Antibody Fv variants against a YCII-related domain-containing protein

Target, a YCII-related domain-containing protein: MRFDQHTVVLLGRPDDPPELPLDAADRIQQAHLAHQAGLVEQGAVLAAGPFLDGDDPRFTGFAVLSVDPQMARELYANDPAVSAGQLVARVLSWQVPEGVLRFAEVPVPTAMLETASGD

Starting Fv, with heavy (HC) and light (LC) chains each numbered sequentially: VH: EVQLVESGGGLVKPGGSLRLSCAASGFNISDYHMHWVRQTPEKRLEWVATILAVLDITYFPDSVKGRFTISRDNAKNSLYLQMNSLRAEDTAVYYCARDGFSKETGLKVPFLVWGQGTTVTVSS VL: DIVMTQTPLSLSVTPGQPASISCKSSQRLEYLDELDRLNWYLQKPGQSPQLLIYYASNRFSGVPDRFSGSGSGTDFTLKISRVEAEDVGVYYCMQHKKLPYTFGGGTKVEIK

Modelled complex:
């Protein structure tokens, strides 16, 4: 059996994160979202999203990356939320059977999907 | 050729103020997290201030919070520590420090680069 | 605050002999990423601190391989396999997990 190898990032919340200045949380959140959007636009993040539920609420999200673990560590070290001590990123290597996961080569805009559905 | 050079230390009376400068060369100061660390006469090292590259968010320990401020001037490639309401226990050698990054491990390296220090003495 | 306790406070070492310095933290230094946020620094006489080891065991570029770091959680060790004259100075551990960042009290290494 042949396998694909993927880099994954598990995002979590550190215990007792630094107290932020009053207006900093919103600025950090907006910068974090922009950083994530940039990684998707570059093709470095193939899929990502927050966890909605779970047994352990410390974990906040998950991403699958197209780069190796060392590059993933570098990219997430530059995440504004990570830099400000509000998130921690754990980088893992993940092996799956070849072909069981397929990712879109280019994000499909919502407007295009709605148009196609109207067929 | 990365270098940090502190200046502005001196003798000051309790309750006084002093502004320290740190001139950076070989890198753009706006791209890195920057810190001040002091070394007391007893040779203890104490973290004093941080300014993040991200949105210039600042952090301080309780011992100096409200008395010290940290800032940078990107045009002069310089870091500053404004110290107000100085106390005898603020007597120390003050270092400016920069974080680094290891391509080999992909890890940020806190407090990688240090200047030579500038001495502040708070005495009557 | 995370308290960092170094032992011994001083060492007097015959050149070429090994040295070992302990650093213990009052709390674990890793998050869910299992990275121990502990660095080791050397301050040689008349100089500023310089990095030796980051994240407990990673030797920084240009640091001689006679220096090694080990440990995890709350217990950390710096070893010098053969002490040389240029290794004289004060060694500090530092945690960078939680603010305020804190240093150990230092271990002075001298040549006998």
């Amino acid at each position: 059996m042949r396998f694909d190898q993927h880099t994954v990032v598990l995002l979590g919340r550190p215990d007792d994160p630094p107290e932020l200045p009053l207006d900093a949380a919103d600025r950090i959140q907006q910068a974090h979202l922009a950083h994530q959007a940039g990684l998707v636009e570059q093709g470095a993040v193939l899929a990502a999203g927050p966890f909605l539920d779970g047994d352990d609420p410390r974990f906040t999200g998950f991403a699958v990356l197209s780069v190796d673990p060392q590059m993933a560590r570098e990219l997430y070290a530059n995440d504004p939320a990570v830099s400000a001590g509000q998130l921690v990123a754990r980088v893992l290597s993940w092996q799956v059977p070849e072909g069981v996961l397929r990712f879109a080569e280019v994000p499909v805009p919502t407007a295009m999907l709605e148009t196609a559905s109207g067929d | 050729e990365v270098q940090l050079v502190e200046s502005g230390g001196g003798l000051v009376k309790p309750g006084g103020s002093l502004r320290l400068s740190c001139a950076a060369s070989g890198f753009n100061i706006s791209d890195y997290h920057m810190h001040w660390v002091r070394q007391t006469p007893e040779k203890r090292l104490e973290w004093v201030a941080t300014i993040l590259a991200v949105l210039d968010i600042t952090y301080f320990p309780d011992s100096v919070k409200g008395r010290f401020t940290i800032s940078r001037d990107n045009a002069k490639n310089s870091l500053y520590l404004q110290m107000n309401s100085l106390r005898a226990e603020d007597t120390a050698v003050y270092y400016c420090a920069r974080d680094g990054f290891s391509k080999e491990t992909g890890l940020k390296v806190p407090f990688l680069v240090w200047g030579q220090g500038t001495t502040v003495t708070v005495s009557s | 605050d995370i308290v960092m306790t170094q032992t011994p406070l001083s060492l007097s070492v015959t050149p070429g002999q090994p040295a070992s310095i302990s650093c213990k933290s009052s709390q674990r230094l890793e998050y869910l990423d299992e990275l121990d946020r502990l660095n080791w620094y050397l301050q040689k006489p008349g100089q500023s601190p310089q990095l030796l080891i980051y994240y407990a065991s990673n030797r920084f570029s240009g640091v001689p391989d006679r220096f090694s770091g080990s440990g995890s959680g709350t217990d950390f060790t710096l070893k010098i396999s053969r002490v040389e004259a240029e290794d004289v100075g004060v060694y500090y551990c530092m945690q960078h997990k939680k603010l305020p960042y804190t240093f150990g009290g230092g271990t002075k290494v001298e040549i006998k």

Every structure here, and every rise, fall or lack of change in affinity, is computed rather than measured.

The first variant swaps HC Leu55 to Trp and LC Glu34 to Asp, and predicted affinity decreases sharply from the start. Leu55 lies against target Arg27 and Ile28, while Glu34 forms a salt bridge with target Arg90. The Fv now docks differently, with Trp55 on target Pro50 and the shorter Asp34 lacking a lasting partner. The starting design remains the incumbent, the best so far and the base for the next variant.

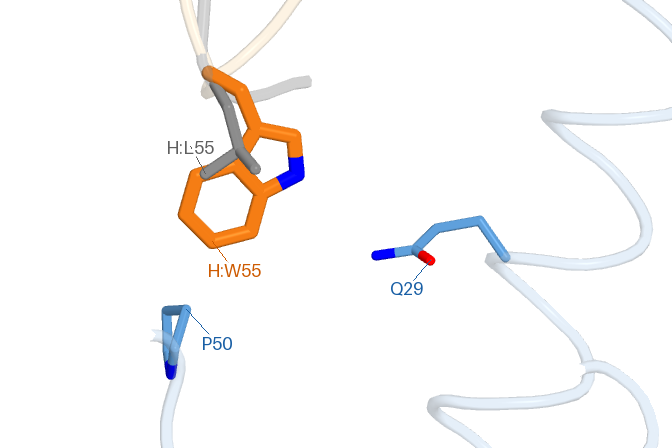
HC Leu55 to Trp near target Gln29 and Pro50, with the old binder overlaid on the new pose (old side chain gray, new orange, target blue). Dashes in these pictures mark polar contacts in a single prediction; the text follows the consensus of the predictions, so the two can differ.

Swapping HC Leu52 to Ile and LC Leu32 to Glu greatly decreases predicted affinity. Leu52 rests on target Ala84, and Leu32 nestles among target Gly12, Phe59, Val88 and Arg90. The variant cannot be placed reliably, but a charge in that partly nonpolar pocket is plausibly costly.

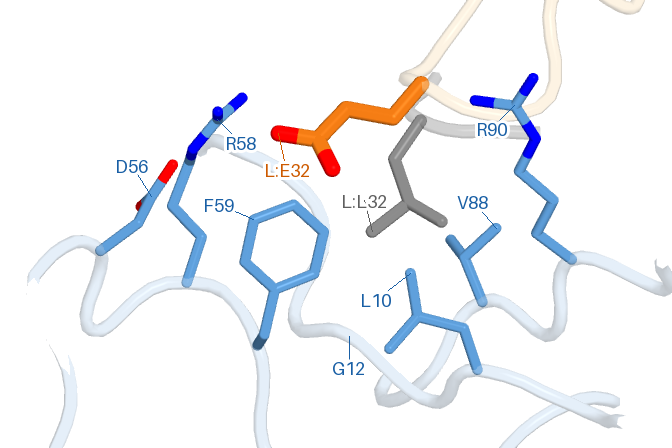
LC Leu32 to Glu, overlaid on the earlier pose, among target Gly12, Phe59, Val88 and Arg90.

With HC His33 to Thr and HC Phe101 to Lys, predicted affinity is essentially unchanged. Position 33 loses a faint contact with target Ser83, and position 101 leaves target Glu74 to graze Asn78. HC Tyr59 gains a hydrogen bond to the target Glu19 backbone, perhaps offsetting losses at target Arg27 and Ile28. Neither swap is kept.

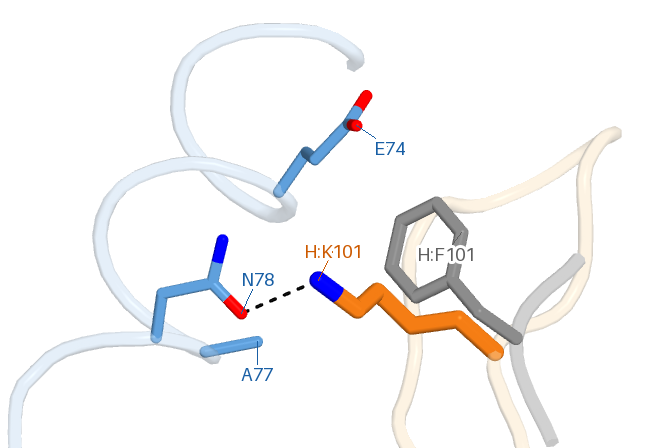
HC Phe101 to Lys beside target Glu74, Ala77 and Asn78.

HC Leu52 to Ile and HC Val54 to Ile, both in CDR-H2, together decrease predicted affinity. Position 52 gives up target Ala84 and only brushes Ser83, while position 54 loses target Pro80. Both residues stay hydrophobic, which suggests that shape matters against this helix.

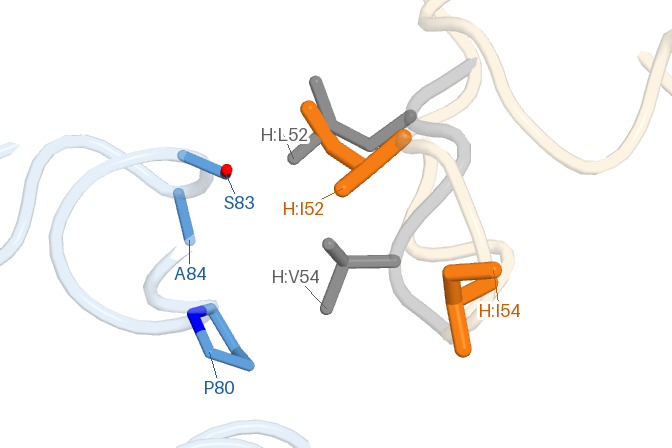
HC Leu52 to Ile and Val54 to Ile near target Pro80, Ser83 and Ala84.

Pairing HC Leu52 to Tyr with HC Leu55 to Val brings a large decrease in predicted affinity. Tyr52 still meets target Ala84, and Val55 retains target Arg27 and Ile28. Elsewhere, HC Tyr59 loses its hydrogen bond to the target Ala84 backbone and LC Leu32 its packing against target Arg90. These shifts do not clearly explain so large a drop.

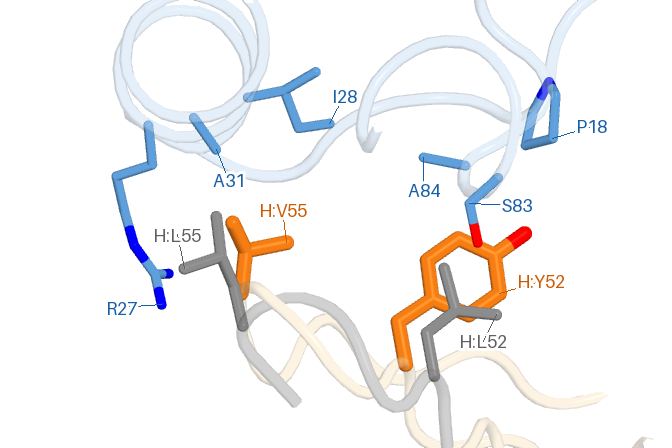
HC Leu52 to Tyr and Leu55 to Val near target Arg27, Ile28 and Ala84.

When HC Leu55 goes to Ala and LC Glu34 to Gly, predicted affinity decreases. Neither small residue holds on to the target, and the Fv changes pose. Packing against target Arg27 and Ile28 vanishes along with the Arg90 salt bridge, so either loss may be responsible.

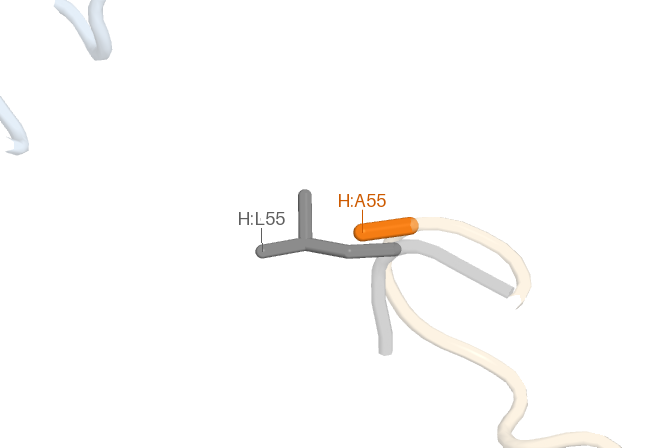
HC Leu55 to Ala, with the old binder overlaid on the new pose.

The variant with HC His33 to Lys and LC Glu34 to Gln shows a steep decrease in predicted affinity. His33 only skims target Ser83, whereas Glu34 pairs with target Arg90. No dependable docking emerges, though neutral Gln could not preserve that salt bridge.

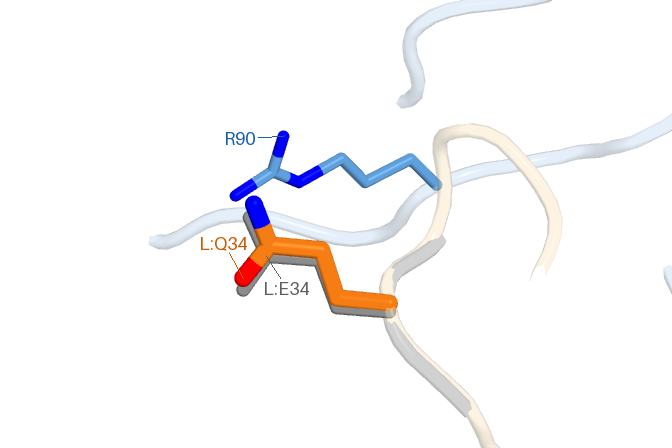
LC Glu34 to Gln beside target Arg90.

HC Phe101 to Ile and HC Glu104 to Lys, both in CDR-H3, increase predicted affinity. Ile101 keeps the packing against target Glu74 and adds Ala77, and HC His33 gains a hydrogen bond to target Ser83. Position 104 only grazes target Gln70 either way, though a positive charge may suit a helix carrying Glu74. The two contributions cannot be separated, and both swaps enter the new incumbent.

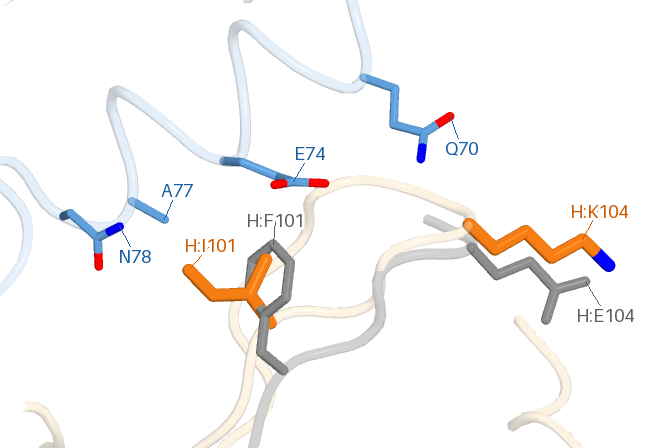
HC Phe101 to Ile and Glu104 to Lys near target Gln70, Glu74 and Ala77.

Changing HC Lys108 to Ser and LC Lys98 to Gln decreases predicted affinity heavily. In the incumbent, Lys108 lightly contacts target Ala77 and Lys98 forms a salt bridge with target Asp16. Losing either charge could matter, but the variant's placement is too uncertain to tell.

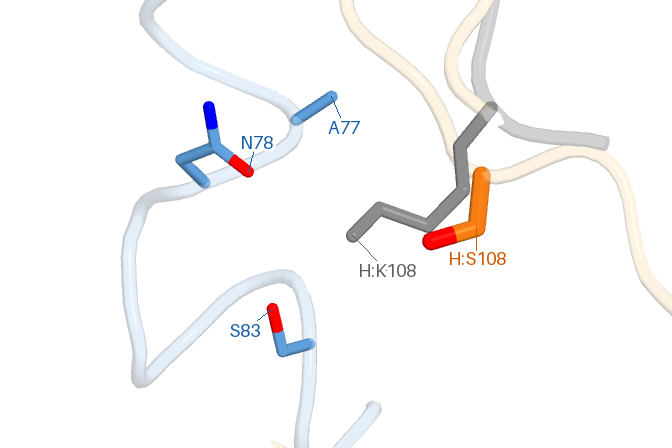
HC Lys108 to Ser, overlaid on the earlier pose, near target Ala77, Asn78 and Ser83.

On its own, LC Tyr31 to Met increases predicted affinity. This CDR-L1 position sits against target Pro14 and Val88 before and after, while LC Leu32 gains target Arg13 and HC Ile57 gains target Ala24. Flexible Met may fit the nonpolar patch better than a rigid ring, letting the interface settle. This variant becomes the incumbent.

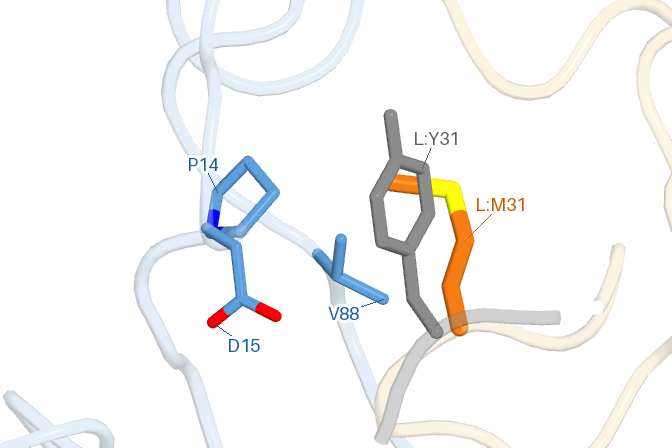
LC Tyr31 to Met beside target Pro14, Asp15 and Val88.

After swaps of HC Leu55 to Arg and HC Thr105 to Ser, predicted affinity decreases sharply. Leu55 covers target Arg27, Ile28 and Ala31, whereas Thr105 just reaches target Gln70 and Arg73. Repulsion between Arg55 and target Arg27 is possible, but there is no trustworthy structure to check.

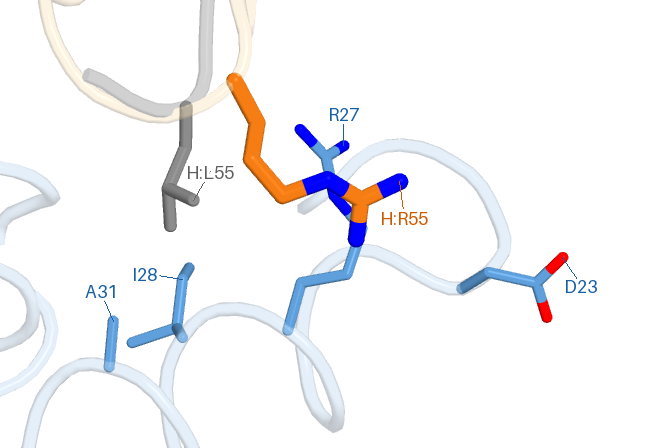
HC Leu55 to Arg, overlaid on the earlier pose, near target Arg27, Ile28 and Ala31.

Combining HC Leu52 to Ile with HC Leu55 to Lys decreases predicted affinity. Ile52 keeps target Ala84. Lys55 still leans on target Arg27 but loses the backbone hydrogen bond to it, along with target Ile28 and Ala31, nonpolar residues that probably suit Leu better. LC Met31 also slips off target Pro14.

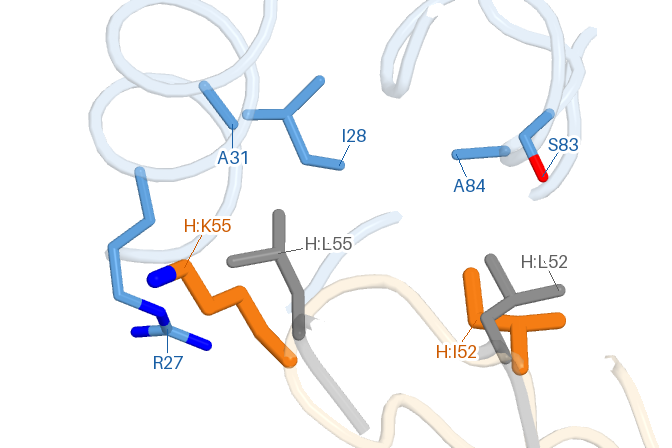
HC Leu52 to Ile and Leu55 to Lys near target Arg27, Ile28, Ala31 and Ala84.

HC His33 to Asn with HC Lys108 to Arg yields an increase in predicted affinity. Asn33 gives up the hydrogen bond to target Ser83, but Arg108 donates one to the backbone of target Ala77, a residue Lys only brushed. HC Val54 gains target Ile28, Pro80 and Ala84 as HC Leu55 loosens its hold. Arginine's reach may help, although neither swap is tested alone. Both pass into the incumbent.

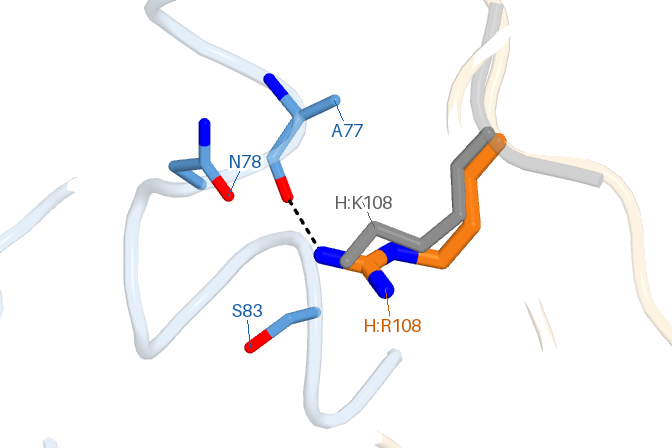
HC Lys108 to Arg near target Ala77, Asn78 and Ser83.

Taking HC Val54 to Tyr and LC Leu32 to Asn greatly decreases predicted affinity. The Fv shifts pose: position 54 leaves target Ile28, Pro80 and Ala84 for target Leu33, and position 32 abandons the pocket around target Phe59 and Val88. Tyr may be too bulky for its site, Asn too polar, or both.

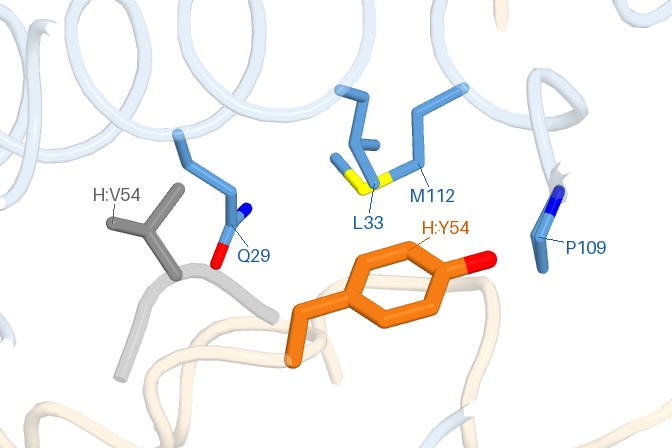
HC Val54 to Tyr near target Gln29, Leu33, Pro109 and Met112, with the old binder overlaid on the new pose.

HC Pro110 to Lys and LC Lys97 to Arg leave predicted affinity about level. Position 110 has no lasting target contact in either form. Arg97 adds a salt bridge to target Asp16, while HC Val54 loses target Ala84, so gain and loss may cancel. The incumbent stays.

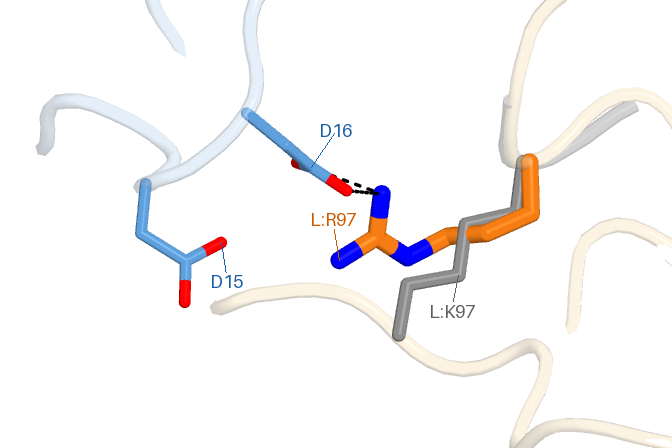
LC Lys97 to Arg near target Asp15 and Asp16.

With LC Lys98 to Gln alone, predicted affinity holds roughly steady, and the swap is not kept. Both side chains merely graze target Asp16. This points toward HC Lys108 to Ser as the cause of the earlier paired decrease, but only tentatively, since Lys98 has a salt bridge in that older incumbent.

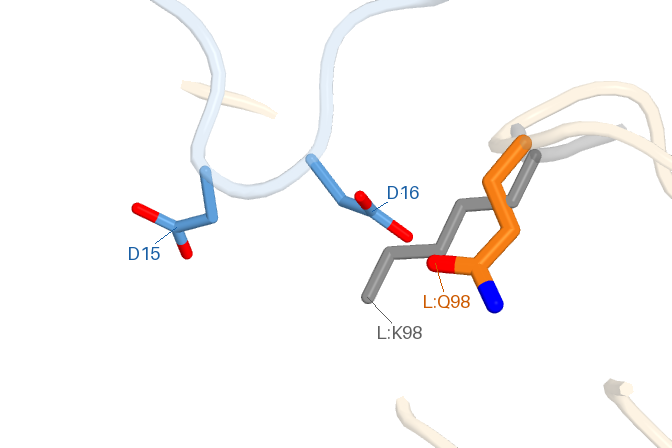
LC Lys98 to Gln near target Asp15 and Asp16.

Swapping HC Ser102 to His and HC Gly106 to Asp decreases predicted affinity. Position 102 loses its slight contact with target Gln70. Where Gly106 skirts the target helix, Asp presses a negative charge against target Glu74, and HC Ile101 loses its contact there. Repulsion is a likely contributor.

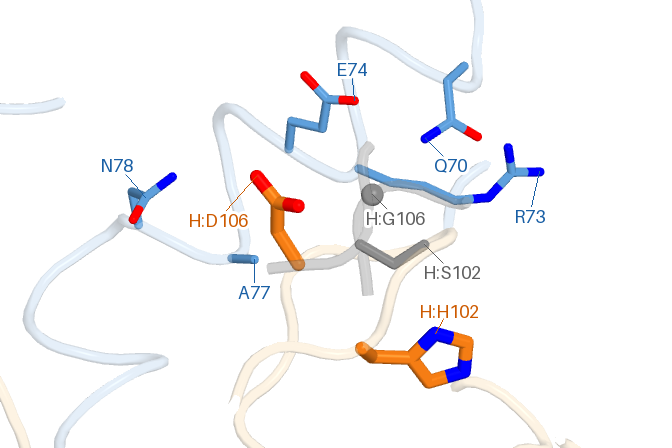
HC Ser102 to His and Gly106 to Asp near target Gln70, Arg73, Glu74 and Ala77.

The best design overall carries HC His33 to Asn, Phe101 to Ile, Glu104 to Lys and Lys108 to Arg, plus LC Tyr31 to Met. Its predicted affinity is far above that of the start, and its interface is modelled with confidence.

Final Fv: VH: EVQLVESGGGLVKPGGSLRLSCAASGFNISDYNMHWVRQTPEKRLEWVATILAVLDITYFPDSVKGRFTISRDNAKNSLYLQMNSLRAEDTAVYYCARDGISKKTGLRVPFLVWGQGTTVTVSS VL: DIVMTQTPLSLSVTPGQPASISCKSSQRLEMLDELDRLNWYLQKPGQSPQLLIYYASNRFSGVPDRFSGSGSGTDFTLKISRVEAEDVGVYYCMQHKKLPYTFGGGTKVEIK

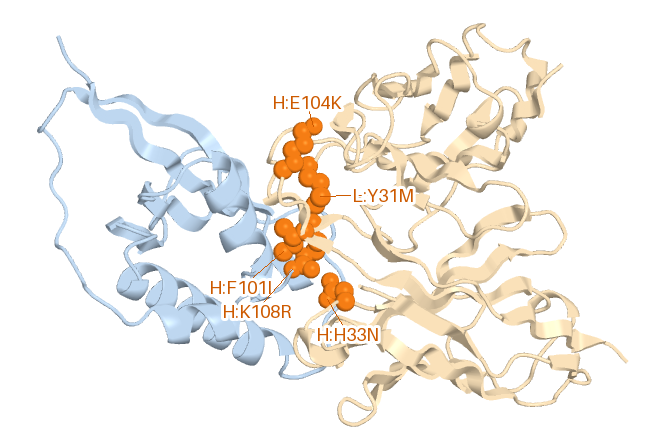
The final complex, with the target pale blue, the binder pale orange and side chains that differ from the start as orange spheres.

The predictions favor aliphatic side chains on this target's nonpolar patches. In CDR-L1, that means LC Met31 on target Pro14 and Val88 and LC Leu32 against target Phe59 and Val88, with acidic LC Glu34 paired to target Arg90. In CDR-H2, it means HC Leu52 and Val54 around target Pro80 and Ala84, HC Leu55 along target Ala24 and Arg27, and HC Ile57 on target Pro21. Nearby, HC Tyr59 offers a ring to target Pro18 and a hydrogen bond to the Glu19 backbone. In CDR-H3, the favored combination has HC Ile101 against target Glu74 and Ala77, Lys at HC 104, and HC Arg108 bonding to the target Ala77 backbone.

The predictions disfavor polar or charged residues at LC 32, replacing LC Glu34, larger side chains at HC 54, departures from Leu at HC 52 and 55, and an acid beside target Glu74. Each of these cautions rests on paired swaps, so the cost of any single one remains an inference.